Target lipoprotein: MKVNFIYRIFKILFLSVLFFSCSSDLDFDQTKDLKLEPVFVTNLAYFNVPATQLANSGGGQVLFDEQFFDAFKEKFFRDNLIKAELDFEIENTIIRDFTVEILLLDANGQILETDSYSVPAYSGNSNVIKYPTEVFENQRLELLKKTAKLAFFVRMAPGPALDQNSTGSLKLRSGATAYMEIE

Starting nanobody: DVQLVESGGGLVQAGGSLRLSCAASGFTFNEYAMYWGRQAPGKGREWVSGILSGSSHTAYASSVKGRFTISRDNAKNTLYLQMNNLKPEDTALYYCARISDGGFIVMNDPNAHWGQGTQVTVSS

Co-folded model of the target and the binder:
């Protein structure tokens, strides 16, 4: 039993040395002549609004939030960015329709762009909606580089009143993919 | 310390106008969305109007849209509510509030910062 354990440890150490040797040093001279095209993925904004927080609100409920957007704050990142993609997902388990507007704001709070998403009422099944990717290239990319905040405006469509016994929630998740070119 | 001080309330005849002010201190005013809420006697708080940090975008409760105008002066750290064509149902204690850090729902957020309020009374 000790001999088999020693062989297992020795095999693990040997394999780890091979992985370490293969991964680090073969391309040192090639890095001088390469374009680097790294891709970075990050989470952006998130919100979760329970149905109970919509109870006893006035008709035509409008909810809003602002979240800092500093993903592209660093100069090196902005200078080498060639394309970005924003992805939004919304899950609604509340028995009301919503409209979600997402605003890109500059550092002075001026609107650069508005994107609008329709959210159907919960119908009893899982309802995670993945909206089409928002692609930022060329002139649109320059607007994203100026973006300092995301703002969210959520409008609940008319319908049956919600109360403190109401169930479900409205959830938003978002992410960004940054495509870079470093020479 | 966050401080919000409302003023400009009073007694006014139906159809009249008032302008409310909210003086803010203790935080970077131009970085926060702001809003007005109101509470009528014996009722819960009601969201009235909101404005983003840059004053470029506003929203209103349906009961006041077209009659009330929210605005802000970021150089003076002041939030305003212009109220026109006032109705008896607008009678309430009016509060200004700052959105909480990382919060989304503003009326029932226990971490929201509120002023003491200013009374508006509309007589018929």

The site is a surface of β-strands, bordered by loops and a helix, where the target's aromatic F64 and F153 lie near charged D65, E66 and K149. The binder's CDR1 meets target F64, E66 and F68, its CDR2 reaches across F153 to the loop at G109, and its CDR3 sets F104 against a largely hydrophobic patch. Residues are numbered sequentially along each chain, not by an antibody scheme. All structures and binding effects are computed, and none has been tested experimentally. The starting nanobody serves as the first lead.

## Mutant 1: position 56

With S to G at position 56, the binder may well bind less avidly than the current lead, according to the prediction. S56, in CDR2, hydrogen-bonds to the backbone of target G109. The mutant has no reliable pose, but glycine lacks the hydroxyl and may loosen the loop.

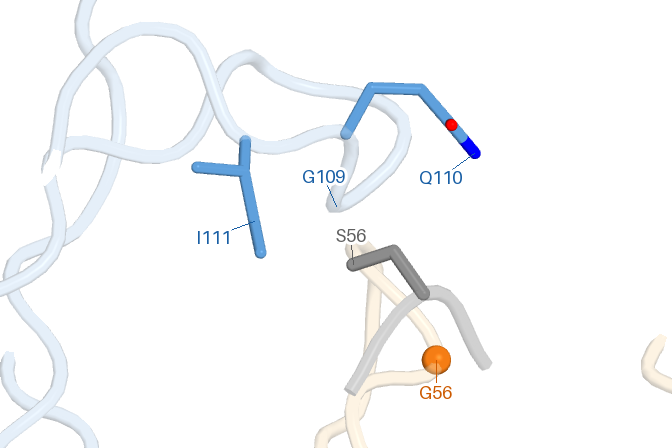
S to G at position 56, overlaid on the lead's pose, with the old side chain gray, the new residue orange and target G109, Q110 and I111 blue. The close-ups each come from a single predicted structure, whose polar contacts are dashed; the description keeps to bonds found in a majority of the models.

## Mutant 2: position 107

The mutant with M to V at position 107 shows essentially unchanged predicted binding. Neither side chain keeps a persistent contact with the target from this CDR3 position, which probably explains the indifference. The lead retains M107.

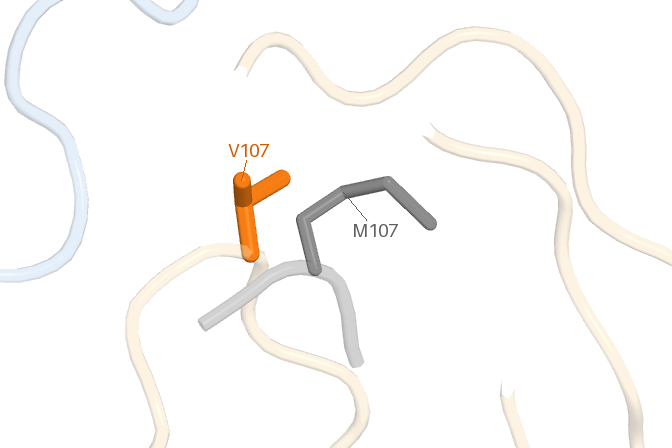
M to V at position 107, with no target residue near enough to draw.

## Mutant 3: position 52

Bearing L to Q at position 52, the binder is predicted to bind far less strongly. L52, in CDR2, lies against target F64, E66, A151 and F153. The mutant cannot be placed with confidence, but a polar amide plausibly suits this mostly nonpolar surface poorly.

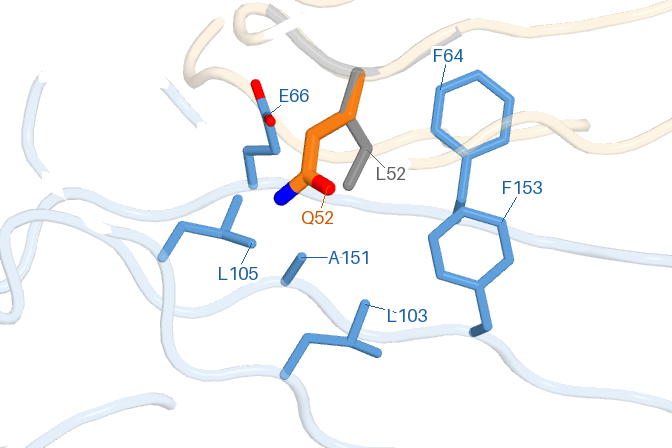
L to Q at position 52, overlaid on the lead's pose near target F64, E66, A151 and F153.

## Mutant 4: position 33

With A to M at position 33, the binder is expected to bind less avidly. A33, in CDR1, touches target F64 and E66, and its backbone hydrogen-bonds to E66. Methionine may be too long for this close approach, although its own contacts are uncertain.

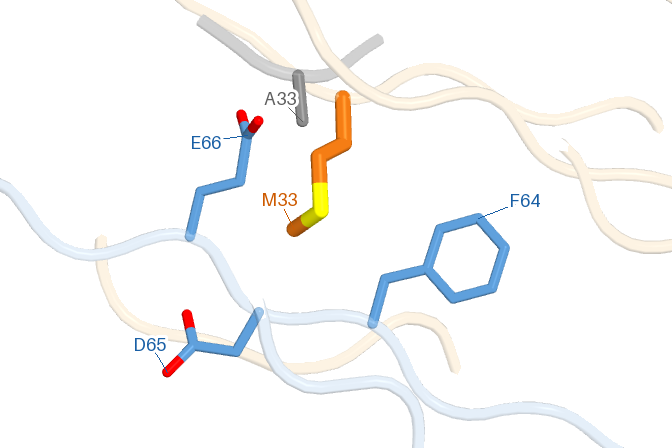
A to M at position 33, beside target F64, D65 and E66.

## Mutant 5: position 53

The mutant with S to D at position 53 shows greatly reduced predicted binding. S53, in CDR2, hydrogen-bonds to target E66 through both backbone and side chain, and also to K149. No dependable pose emerges, but repulsion between aspartate and E66 likely outweighs any attraction to K149.

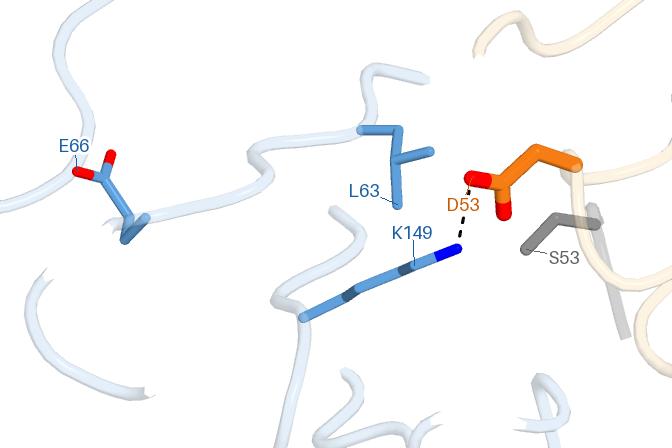
S to D at position 53, with target L63, E66 and K149.

## Mutant 6: position 52

Bearing L to Y at position 52, the binder is computed to bind less strongly. Its placement is unresolved, but tyrosine may crowd the space leucine fills beside target A151 and F153. The ring retains some nonpolar character, perhaps explaining why it costs less than glutamine.

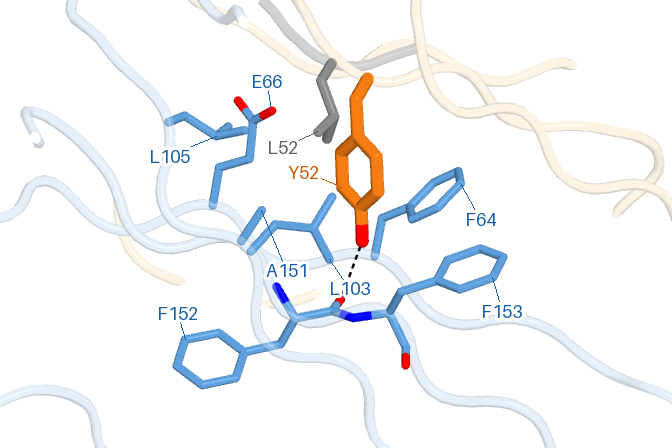
L to Y at position 52, among target F64, E66, A151 and F153.

## Mutant 7: position 33

With A to G at position 33, modeling suggests that the binder may well bind less avidly. Glycine removes the methyl group that meets target F64 and E66, and no convincing pose remains. Taken with methionine, this suggests a space sized for alanine.

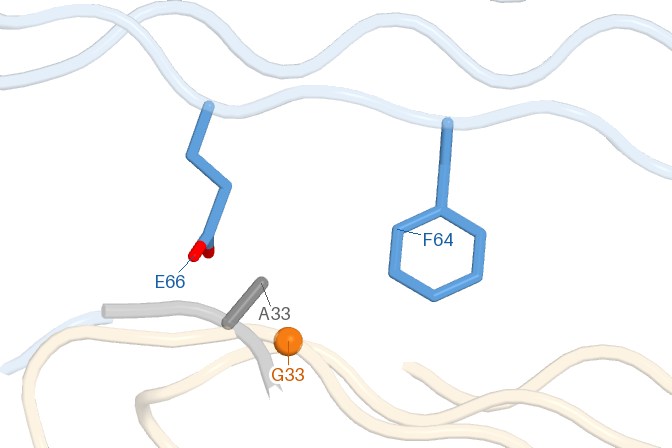
A to G at position 33, next to target F64 and E66.

## Mutant 8: position 50

The mutant with G to Y at position 50 shows reduced predicted binding. G50, in CDR2, only grazes target F64, but that need not mean there is room to fill. A large ring could hold the surfaces apart, though the modeled complex is too uncertain to confirm this.

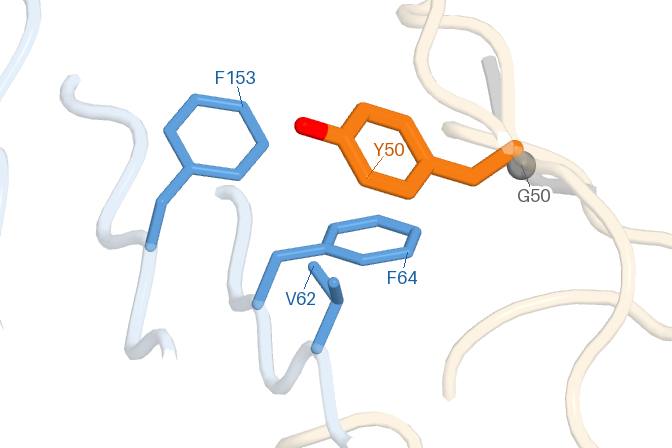
G to Y at position 50, near target V62, F64 and F153.

## Mutant 9: position 56

Bearing S to Y at position 56, the binder is expected to bind less strongly. Its binding geometry is unclear. Tyrosine keeps a hydroxyl, but probably holds it too far out to reproduce serine's hydrogen bond to target G109.

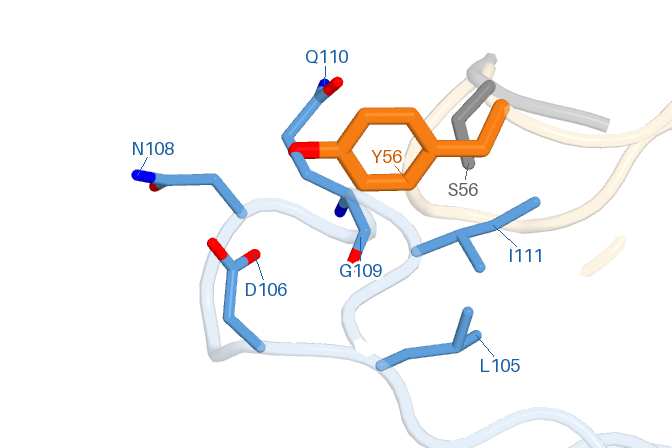
S to Y at position 56, overlaid on the lead's pose near target N108, G109, Q110 and I111.

## Mutant 10: position 59

With A to W at position 59, the binder is predicted to bind less avidly. A59, in CDR2, rests against target V62. Tryptophan yields no trustworthy pose and may be too bulky where a methyl group already reaches the target. The starting nanobody remains the current lead.

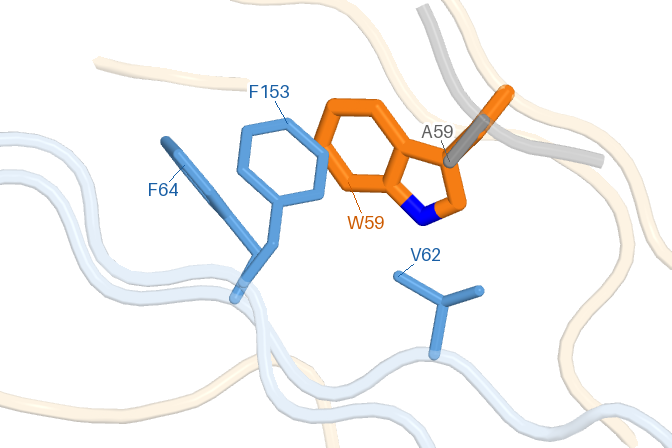
A to W at position 59, facing target V62, F64 and F153.

## Mutant 11: position 57

The mutant with H to R at position 57 shows improved predicted binding and becomes the current lead. H57, in CDR2, contacts target L103, I111 and F153. Arginine keeps the L103 and F153 contacts and adds a salt bridge to E101, while binder S56 now touches I111. The gain plausibly comes from a side chain that can cross nonpolar surface and deliver a positive charge beyond it.

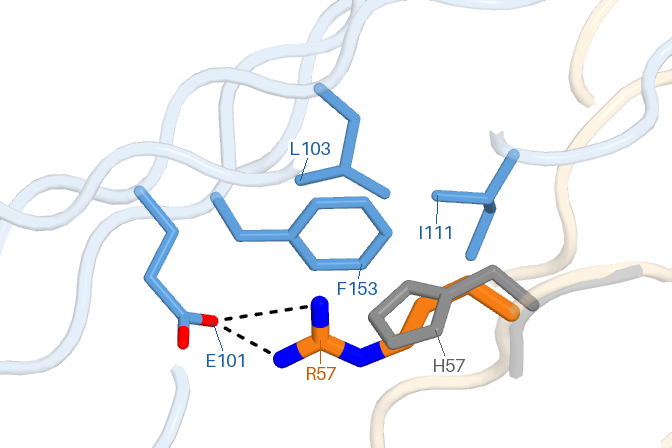
H to R at position 57, with target E101, L103, I111 and F153.

## Mutant 12: position 33

Bearing A to K at position 33, the binder is computed to bind less strongly than the current lead. Lysine could in principle pair with target E66, but no settled pose supports this. Like methionine, it probably overfills alanine's place against F64 and E66.

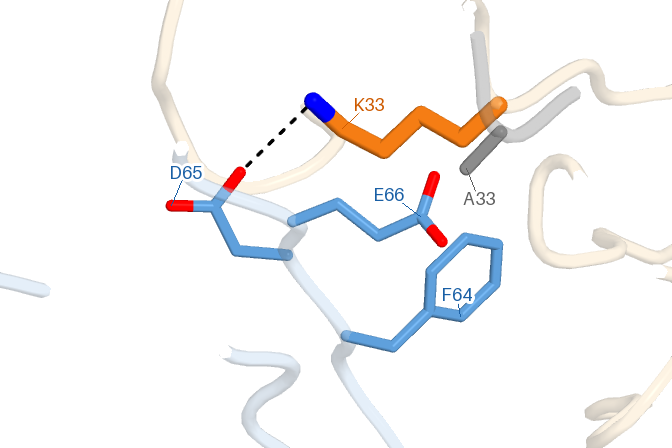
A to K at position 33, beside target F64, D65 and E66.

## Mutant 13: position 105

With I to N at position 105, the binder is expected to bind more avidly, and the replacement joins R57 in the lead. This CDR3 residue contacts target F64 just before the change and L63 after it. Binder Y35 gains a hydrogen bond to target D65 and binder A59 meets F64, while binder A33 and V106 lose touch with F64 and Q53, respectively. The benefit may reflect this wider adjustment, as no single contact clearly explains it.

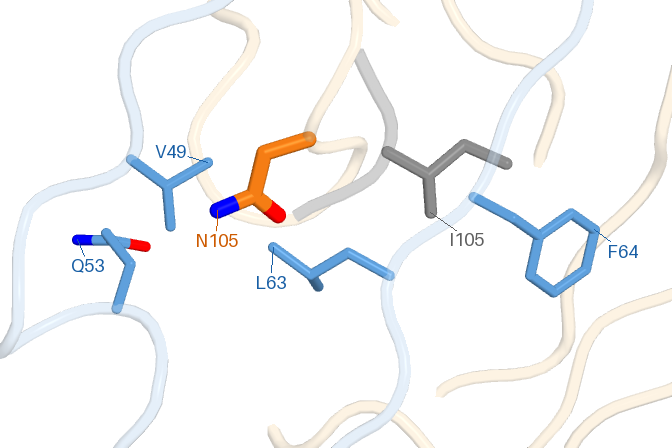
I to N at position 105, near target V49, Q53, L63 and F64.

## Mutant 14: position 57

The mutant with R to Y at position 57 shows reduced predicted binding, so R57 stays. Tyrosine still touches target F153 and hydrogen-bonds to R155, whose positive charge lies close to the binder's arginine in the lead. However, it gives up the E101 salt bridge and the L103 contact, which together appear to matter more.

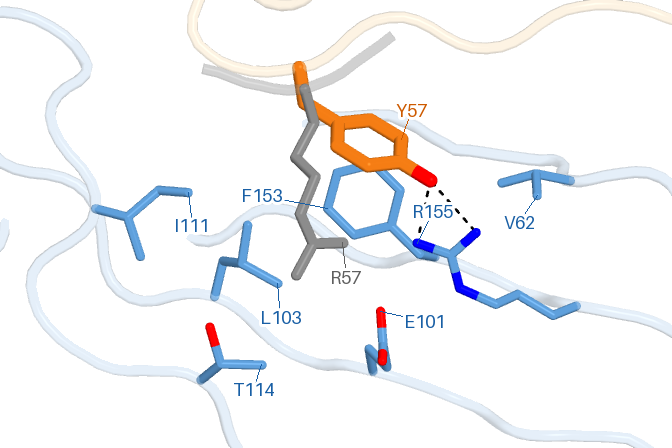
R to Y at position 57, with target E101, L103, F153 and R155.

## Mutant 15: position 106

Bearing V to T at position 106, the binder is predicted to bind far more strongly and becomes the current lead. In CDR3, V106 has no lasting target contact, whereas threonine settles against Q53 in the target's helix. Binder A33 and I99 gain contact with target F64 as L52 and A59 lose it, and the hydrogen bond to target D65 passes from binder Y35 to the backbone of G102. Threonine resembles valine in shape but carries a hydroxyl, which may suit polar Q53 and help seat the loop.

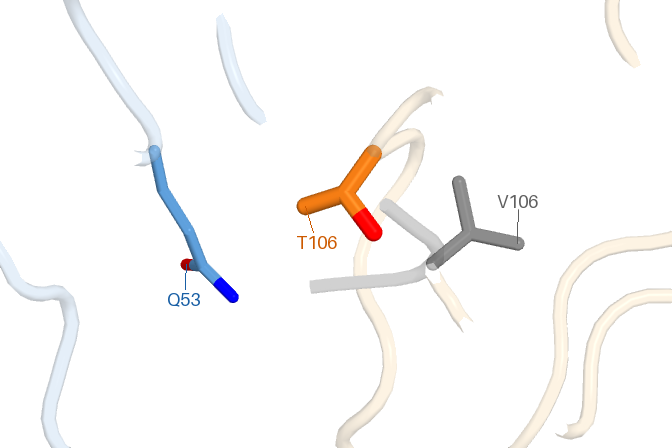
V to T at position 106, beside target Q53.

## Mutant 16: position 56

With S to D at position 56, the binder is expected to bind far less avidly, so the lead keeps serine. Aspartate still touches target I111 but loses the hydrogen bond to G109. Backbone hydrogen bonds from binder G54 to target Q110 and binder G102 to target D65 also disappear, as does the contact of binder F104 with target F152. Together with glycine and tyrosine, this suggests that the position needs a short hydrogen-bond donor.

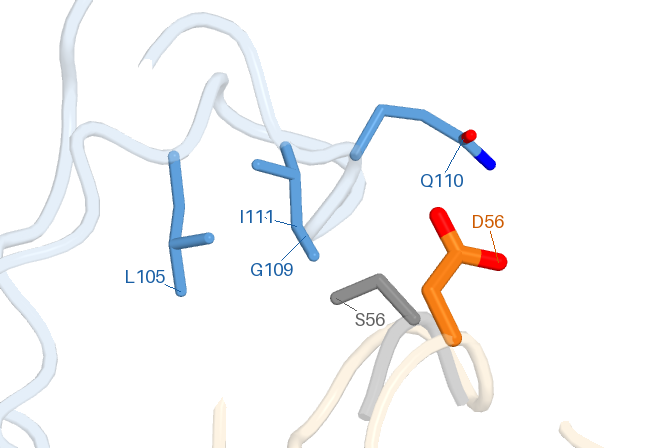
S to D at position 56, near target L105, G109, Q110 and I111.

## The final design and the target's preferences

The best design is mutant 15, which combines H to R at position 57, I to N at position 105 and V to T at position 106. Its predicted binding is far better than that of the starting nanobody, and its interface is modeled with confidence.

Final sequence: DVQLVESGGGLVQAGGSLRLSCAASGFTFNEYAMYWGRQAPGKGREWVSGILSGSSRTAYASSVKGRFTISRDNAKNTLYLQMNNLKPEDTALYYCARISDGGFNTMNDPNAHWGQGTQVTVSS

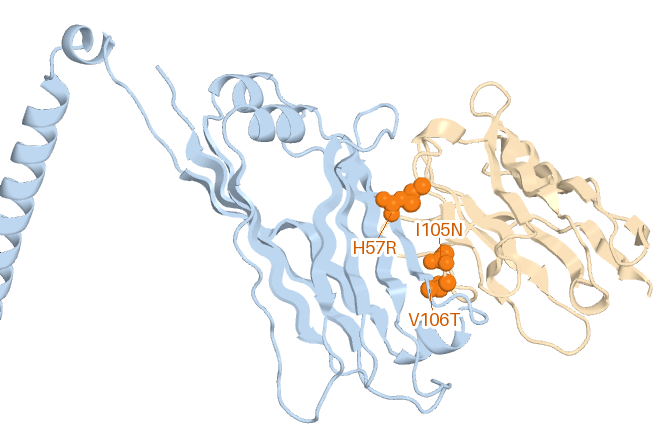
The final complex, with the target pale blue, the binder pale orange and the side chains that differ from the start as orange spheres.

The predictions favor a binder that covers the target's hydrophobic strand surface while pairing with the polar groups around it. Binder Y35, W47, I99 and F104 surround target F64, and F104 extends to F47, V49 and V154, although no replacement tests these positions. Leucine is preferred at position 52, against target A151 and F153, and arginine at 57, where it reaches E101. In CDR3, compact polar residues are favored: in the final model N105 hydrogen-bonds to the backbone of target V62 and F64, and T106 meets Q53.

Where the chains approach closely, the predictions favor small residues: alanine at 33 and 59, glycine at 50, and hydrogen-bonding serines at 53 and 56. They disfavor added bulk at 33, 50, 56 and 59, glycine at 33 or 56, and tyrosine at 52 or 57. Most of all, they argue against a polar amide at 52 and a negative charge at 53 or 56.